Fitting a Minibinder to a Glutathione S-Transferase Domain

A protein surface that mixes hydrocarbon side chains with charges and exposed backbone poses a chemical problem: a partner must cover the nonpolar parts without stranding polar groups away from water. The target here, a glutathione S-transferase domain-containing protein from Pseudomonadota, presents such a surface to a minibinder of 81 residues.

Target sequence: MKLYYTPGACSLAPHILLEELALPHSLVKVDLKTKTTETGEYFLAINSKGYIPVLVTGSGLQLTEGTVISQYLADLDPSASLLPTQGEARYQLLSMMSFIATELHKPMGSMFNPAQSGDWKEATKALLTRRLDWLANKLGDQPYISGETFTVADAYLFTVLNWAAIVQFDLSPWPSLQALVGRVAERPAVQRALQAEGLL

Starting binder sequence: QSSSLSEEEREKFEKKIKSMDLDELKKLFKKILKEKKKGDGSNADVYNIILGILTFAYIALYFQNMANSDDDDDEDLSDFF

Structure prediction before any mutation:
């Protein structure tokens, strides 16, 4: 399998899952400015939406959208317990994945826009504060967001929560979420993903 | 250390690490991870908060260094994150 990625971007979530599953894979870095890959490919020819991640499977299927890629990877080895294979528990975790994508990822990602200022920036911070209050309450005393085991949702949360420091959004009001990031960061697979991206 | 981290202690730690470079942050992360593994688990929450703060600081500095080294920082990268 091949993953097109940018260091520390949303592609880190599926990259962590590749390492957690010990799946053979190669990485292709995408330069955000030039829209070219480190191997000289024009990235818009690979994904016309112009963003990462993109997973190319062993069969040559090209998957876009990080949440779909995470589902695909988790379903390759149900014994890893990264996503329930069926039933209500599966949809509850997919609901959490959608919450992360719409309520955390997109608002936090908008803060990378240098044009964001004034009322837009303050409204984004207020929304994120309300969503992180809810998330911290949902986490409670659990080691991971869904309970005792690491899942696709924790890989995604780790990825998105790390952006807070880059966009200068203070996470100190939520020490339980900071501790979650620390618990995820100590996992050997997460350290391998970070090292491969040049982030550790 | 204590079983919890005070707001004052956290602020002092965050201020201290702001002066560190990437190599120093990486070394401190590994040191704290080793100290956590040697412990009896009574301070696990404190270590996890510290590891999280260090992870945030490392990644933020990495991206700051990329922006300062070769780029106009007015480009909108929100579609890549």
């Amino acid at each position: 399998m091949k993953l097109y990625y940018t260091p520390g971007a949303c592609s880190l979530a599926p990259h962590i899952l590749l390492e957690e599953l010990a799946l053979p894979h190669s990485l292709v870095k995408v330069d955000l400015k030039t829209k070219t890959t480190e191997t000289g490919e024009y990235f818009l020819a690979i994904n016309s939406k112009g963003y990462i991640p993109v997973l190319v499977t062993g069969s040559g299927l090209q998957l876009t959208e990080g949440t779909v890629i995470s589902q695909y990877l988790a379903d390759l080895d149900p014994s890893a317990s990264l996503l329930p294979t069926q039933g209500e528990a599966r949809y509850q975790l997919l609901s959490m994945m959608s919450f992360i994508a719409t309520e955390l990822h997109k608002p936090m990602g908008s803060m990378f826009n240098p044009a964001q200022s004034g009322d837009w920036k303050e409204a984004t911070k207020a929304l994120l504060t309300r969503r992180l209050d809810w998330l911290a309450n949902k986490l409670g005393d659990q080691p991971y967001i869904s309970g005792e085991t690491f899942t696709v949702a924790d890989a995604y949360l780790f990825t998105v929560l790390n952006w807070a420091a880059i966009v200068q959004f203070d996470l100190s009001p939520w020490p339980s979420l900071q501790a979650l990031v620390g618990r995820v960061a100590e996992r050997p697979a997460v350290q391998r993903a970070l090292q491969a991206e040049g982030l550790l | 250390q204590s079983s919890s981290l005070s707001e004052e202690e956290r602020e002092k730690f965050e201020k201290k690490i702001k002066s560190m470079d990437l190599d120093e942050l990486k070394k401190l992360f590994k040191k704290i991870l080793k100290e956590k593994k040697k412990g009896d688990g009574s301070n696990a929450d404190v270590y996890n908060i510290i590891l999280g703060i260090l992870t945030f600081a490392y990644i933020a500095l990495y991206f700051q260094n990329m922006a300062n080294s070769d780029d106009d920082d007015d480009e909108d990268l929100s579609d890549f994150f």

The binder lays its third helix against helices of the target, with support from its second helix, while an acidic tail ending in two phenylalanines reaches toward target Leu32 and Trp163. Each variant is made from the best design so far, called the baseline, and compared with it. All structures and binding effects are computed rather than measured, and they may be mistaken.

Applied to the baseline, Lys26Val, Phe29Leu, Ile49Ala and Glu75Arg together are predicted to disfavor binding. Originally, binder Lys26 hydrogen bonds to the backbone of target Leu200, while Phe29, Ile49 and Glu75 rest against target Ala185, Ala179 and Lys33, respectively. The variant cannot be placed reliably, so its contacts are unknown. Smaller side chains, the missing amino group or an arginine near a target lysine could each contribute. The starting design is kept.

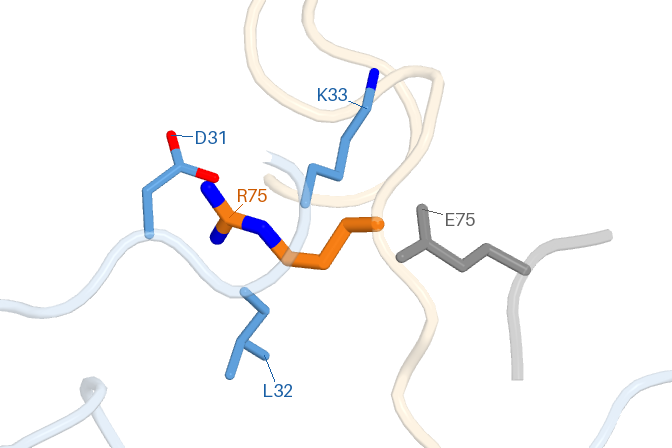
Glu75Arg near target Asp31, Leu32 and Lys33, with the variant laid onto the earlier pose, the old side chain in gray, the new one in orange and target residues in blue. Throughout, dashed lines are the polar contacts of just the one model drawn; the description keeps to bonds found in a majority of the models.

Once Leu33Pro is made, the binder is expected to grip the target more loosely than the baseline does. Proline still touches target Glu186, as leucine does, and contacts even appear elsewhere. The likely cost lies within the binder's second helix, since proline lacks the amide hydrogen that helical hydrogen bonding requires. Leucine stays.

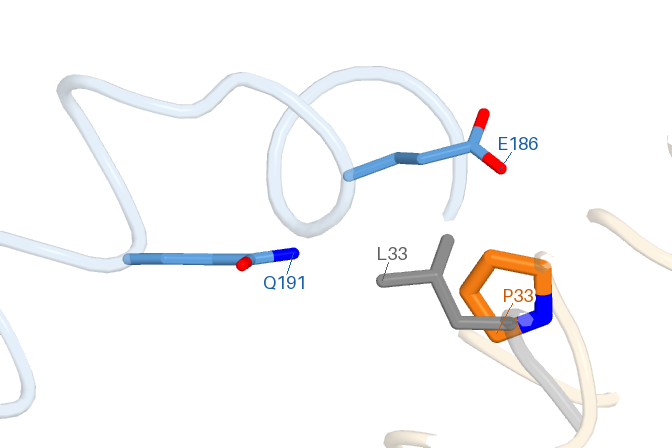
Leu33Pro beside target Glu186 and Gln191.

The binder carrying Phe81Ala roughly matches the baseline in predicted binding. The terminal phenylalanine lies against target Ala9, Phe112 and Trp163, and its backbone hydrogen bonds to target His105. Alanine keeps that bond and both aromatic neighbors, trading Ala9 for Gly109. Binder Asp79 gains a salt bridge with target Lys35 as binder Asp76 releases target Asn113, so rearrangement of the tail may offset the missing ring. The change is not adopted.

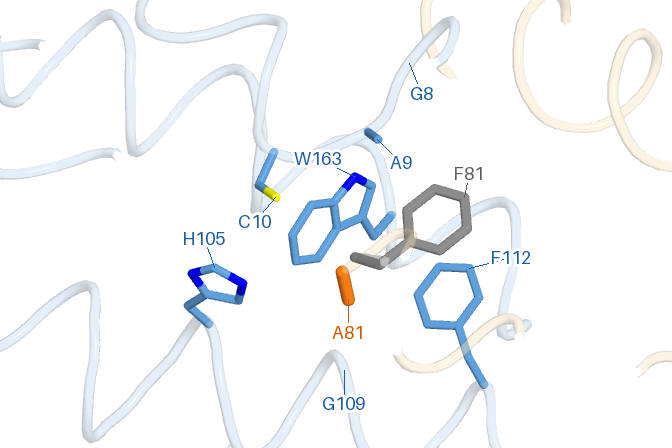
Phe81Ala among target Ala9, His105, Gly109, Phe112 and Trp163.

Ala60Met seems to leave the computed affinity intact. On the third helix, alanine touches target Ala165, and methionine extends to Ile166 as well, while binder Phe56 loses contact with target Gln178. There appears to be room for a longer side chain but little reward for it, and alanine remains.

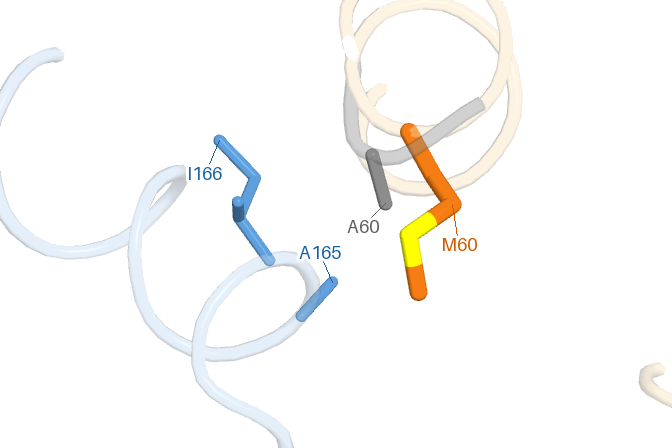
Ala60Met beside target Ala165 and Ile166.

Leu33Met makes no appreciable difference to predicted binding. Methionine preserves the contact with target Glu186 and adds Gln191. Unlike proline, it suits a helix about as well as leucine does, which supports the idea that helical shape matters at this position. The baseline is unchanged.

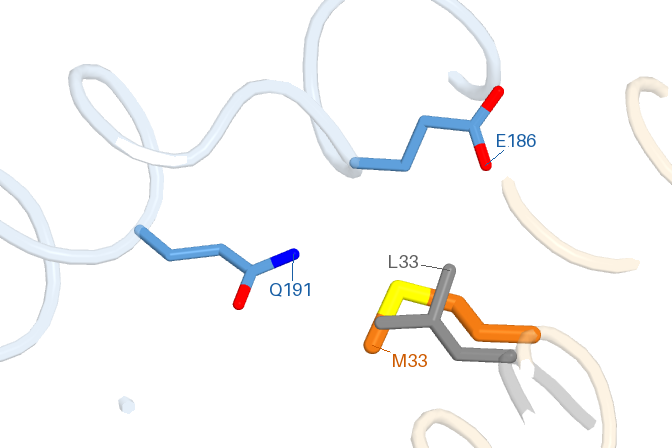
Leu33Met beside target Glu186 and Gln191.

Asp72Met places the binder above the baseline in predicted binding. The aspartate, in the tail, has no lasting partner on the target, and methionine only grazes target Lys33. So slight a contact hardly explains the gain, although removing a charge from a crowded run of acidic residues may help. This variant becomes the baseline.

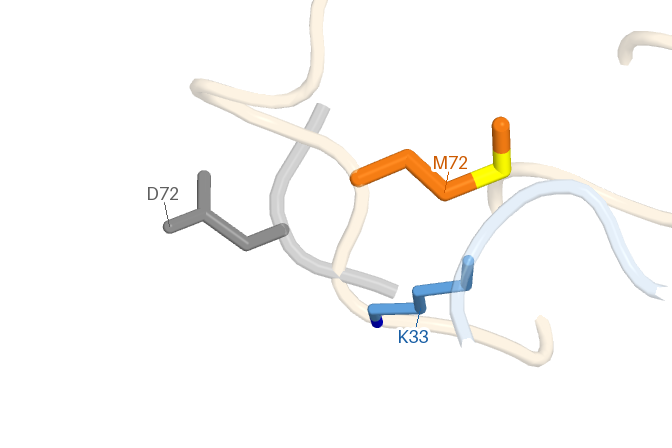
Asp72Met near target Lys33.

Applied together, Phe56Glu, Tyr62Phe, Phe63Asp and Phe81Gln are predicted to be about neutral for binding. The binder shifts on the target. Its Glu56 gives up some of the phenylalanine's packing but forms hydrogen bonds with target Asn162 and Ala165, and its Phe62 adds a contact with target Gly198. Binder Asp63 retains only target Ile166, and Gln81 only target Trp163. New polar contacts may balance lost packing, but the separate effects cannot be recovered. None of these changes is kept.

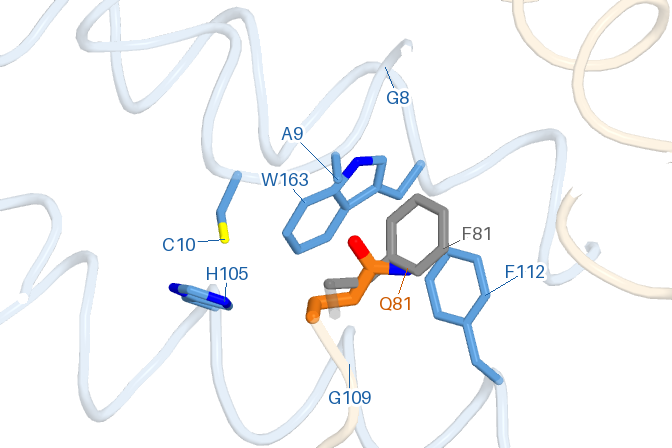
Phe81Gln among target Ala9, His105, Phe112 and Trp163.

With Asn48Leu, Gly52Ala, Tyr58Glu and Phe80Tyr in place, the binder is expected to hold the target far more loosely. In the baseline, binder Asn48 meets target Ala179 and Arg183, Gly52 skims target Val181 and its neighbors, Tyr58 covers target Leu199 and Leu200, and Phe80 meets target Leu32 and Lys35. No dependable arrangement emerges for the variant. A carboxylate facing leucines is a chemically plausible cause, though the other changes are not excluded. The set is discarded.

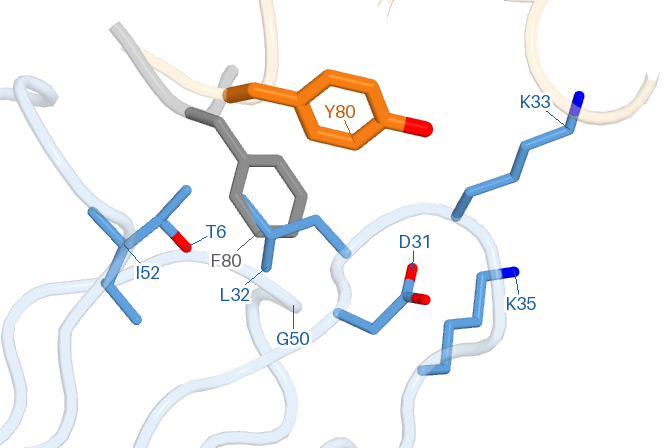
Phe80Tyr near target Leu32, Lys33 and Lys35.

The binder carrying Asp45Arg, Asn48Leu, Tyr62His and Phe80Tyr outperforms the baseline in predicted binding. Binder position 45 stays peripheral, moving from target Ala179 and Arg183 toward Pro175 and Ser176, while Leu48 keeps the asparagine's partners with a less polar side chain. Binder His62 and Tyr80 add hydrogen bonds to the backbones of target Gly198 and Leu32, respectively, and still lie against target Leu199 and Leu32. Satisfying exposed backbone may help, but no single change can take the credit. All four enter the baseline, showing that Asn48Leu and Phe80Tyr, shared with the preceding variant, are acceptable in this company.

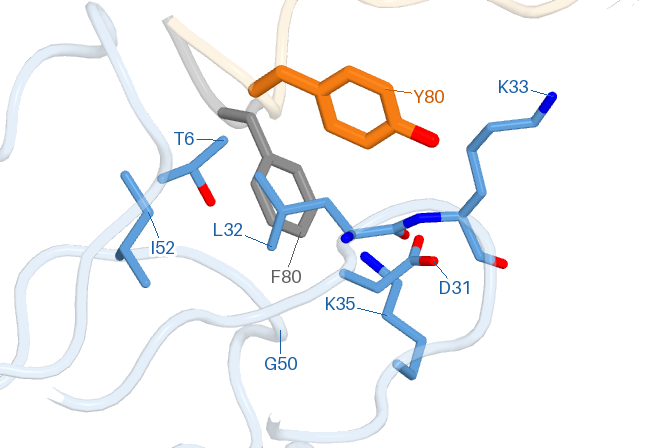
Phe80Tyr with target Leu32, Lys35, Gly50 and Ile52.

Phe56Gln seems to enhance the computed affinity. In the middle of the third helix, phenylalanine touches target Asn162, Leu171, Gln178 and Val181. Glutamine keeps only Asn162 of these, but hydrogen bonds to the backbone of target Leu161 and, through its own backbone, to Asn162. The backbone of binder Asp70 also gains a bond to target Lys33. A neutral amide may suit this partly polar patch better than a bulky ring does. The change is carried forward.

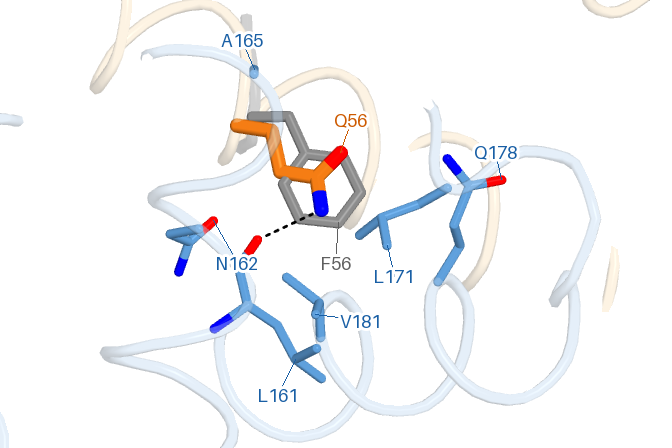
Phe56Gln among target Leu161, Asn162, Leu171, Gln178 and Val181.

Tyr58His makes predicted binding far worse. Histidine touches target Leu199 and Leu200 just as tyrosine does, but its smaller, more polar ring probably covers them less well, a reading consistent with the earlier variant containing Tyr58Glu. Hydrogen bonds from binder Arg10 to target Gln178 and from binder Asp70 to target Lys33 also disappear. Tyrosine is retained.

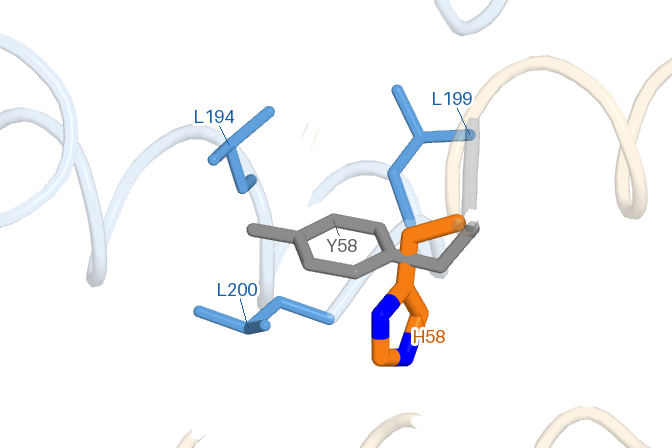
Tyr58His beside target Leu194, Leu199 and Leu200.

Gly52Ala comes out level with the baseline in the predictions. The added methyl group turns glancing approaches to target Gln178 and Val181 into packing, but binder Leu51 and Thr55 lose touch with target Gly182 and Val181, respectively. The third helix seems merely to exchange contacts, and glycine stays.

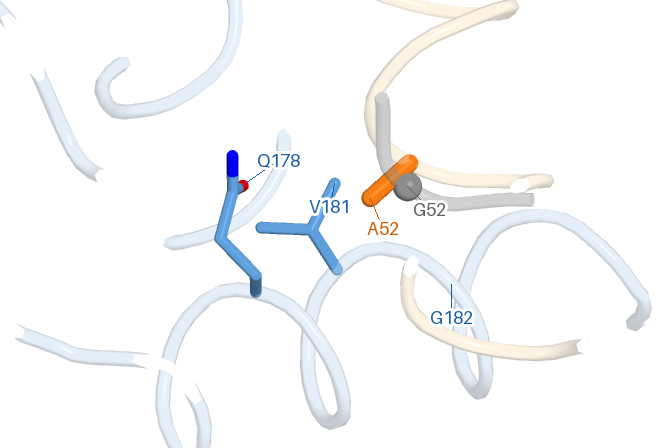
Gly52Ala facing target Gln178, Val181 and Gly182.

Applied to the baseline, Leu51His, Thr55Leu, Asp71Gln and Leu77Met are predicted to disfavor binding. Binder His51 keeps target Gly182 and adds Glu186, while Leu55 keeps target Phe158 but exchanges Val181 and Ala185 for Leu194. The two tail positions keep their partners. Binder Ala60 and Phe63 come away from target Ile166 and Phe112, suggesting that the new side chains disturb the seating of the third helix, although the cause is not isolated. The variant is set aside.

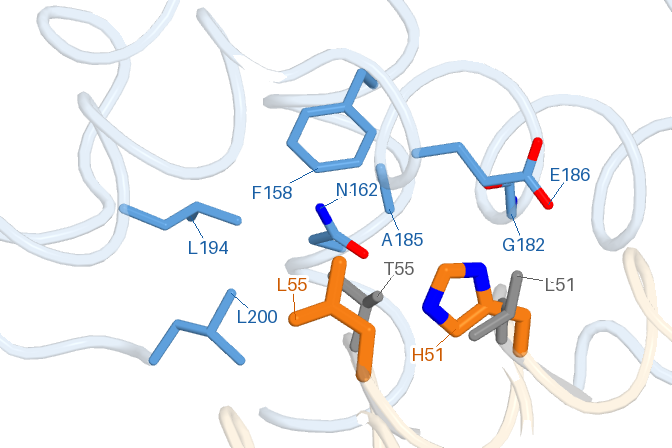
Thr55Leu and Leu51His near target Phe158, Gly182, Ala185, Glu186 and Leu194.

Once Lys36Glu, Gln56Arg, Ile59Thr and Asp76Pro are made, the binder is expected to grip far more loosely. Reversing the charge at binder position 36 removes the salt bridge with target Glu186. Binder Arg56 touches target Val181 but loses the glutamine's hydrogen bonds, Thr59 only brushes target Asn162 where isoleucine rests against it, and Pro76 forfeits the bond to target Asn113. The whole binder shifts. These losses may well compound one another, and the baseline stands.

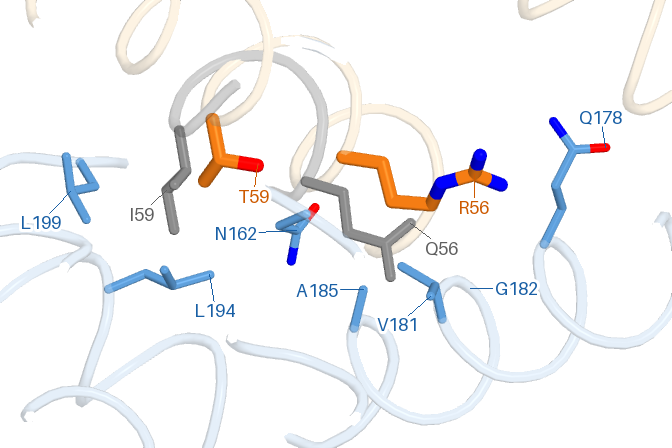
Gln56Arg and Ile59Thr near target Asn162, Val181, Leu194 and Leu199, with the old binder laid onto the new pose.

The binder carrying Ser4Asp about equals the baseline in modelled binding. Serine, near the binder's amino terminus, has no persistent contact, whereas aspartate touches target Pro175. Binder Arg10 loses its hydrogen bond to target Gln178, so that loss alone is unlikely to explain the effect of Tyr58His. Serine is kept.

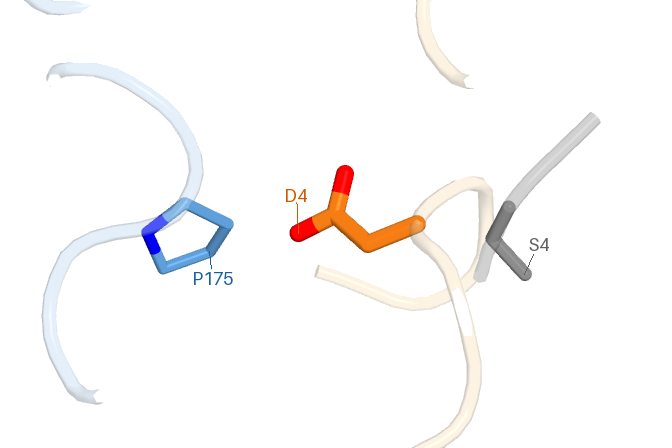
Ser4Asp beside target Pro175.

Asp74Gly seems to leave predicted affinity intact. Either residue at this tail position only skirts target Pro114. The backbone bond to target Lys33 passes from binder Asp70 to Asp71, and binder Gln56 loses its bond to target Leu161, which cautions against crediting that bond alone for the glutamine's advantage. The change is not adopted.

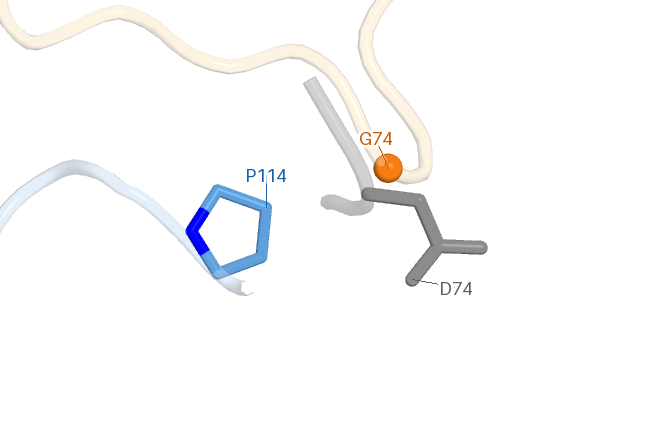
Asp74Gly near target Pro114.

The best design therefore carries Asp45Arg, Asn48Leu, Phe56Gln, Tyr62His, Asp72Met and Phe80Tyr. It is predicted to bind far better than the starting design, and its interface is modelled with confidence.

Final binder sequence: QSSSLSEEEREKFEKKIKSMDLDELKKLFKKILKEKKKGDGSNARVYLIILGILTQAYIALHFQNMANSDDMDDEDLSDYF

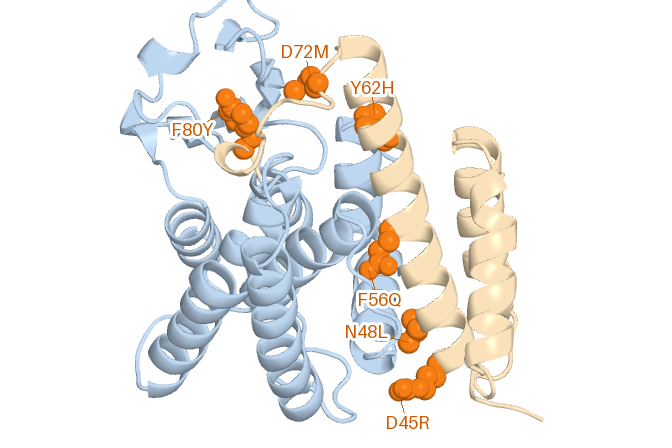
The final complex, with the target in pale blue, the binder in pale orange and the side chains that differ from the start as orange spheres.

The predictions favor an interface built on the binder's third helix. Position 58 is best served by tyrosine against target Leu199 and Leu200, and position 56 by a neutral amide beside target Leu161 and Asn162. Binder Leu48, Thr55, Ile59 and His62 complete that face, though they are tested only in combinations. On the second helix, the favored design keeps a helix-forming residue at position 33 and a positive charge at 36, both facing target Glu186. In the tail, methionine is preferred to aspartate at 72, tyrosine at 80 ends up hydrogen bonded to target Lys35, and the ring at 81 appears dispensable.

The predictions argue against proline at position 33, smaller polar or charged side chains at 58, and removing several polar anchors at once. They show little reward for extra contact alone at positions 4, 33, 52 or 60. What they favor is nonpolar cover over the target's terminal leucines, with hydrogen-bonding groups where its backbone and polar side chains lie exposed.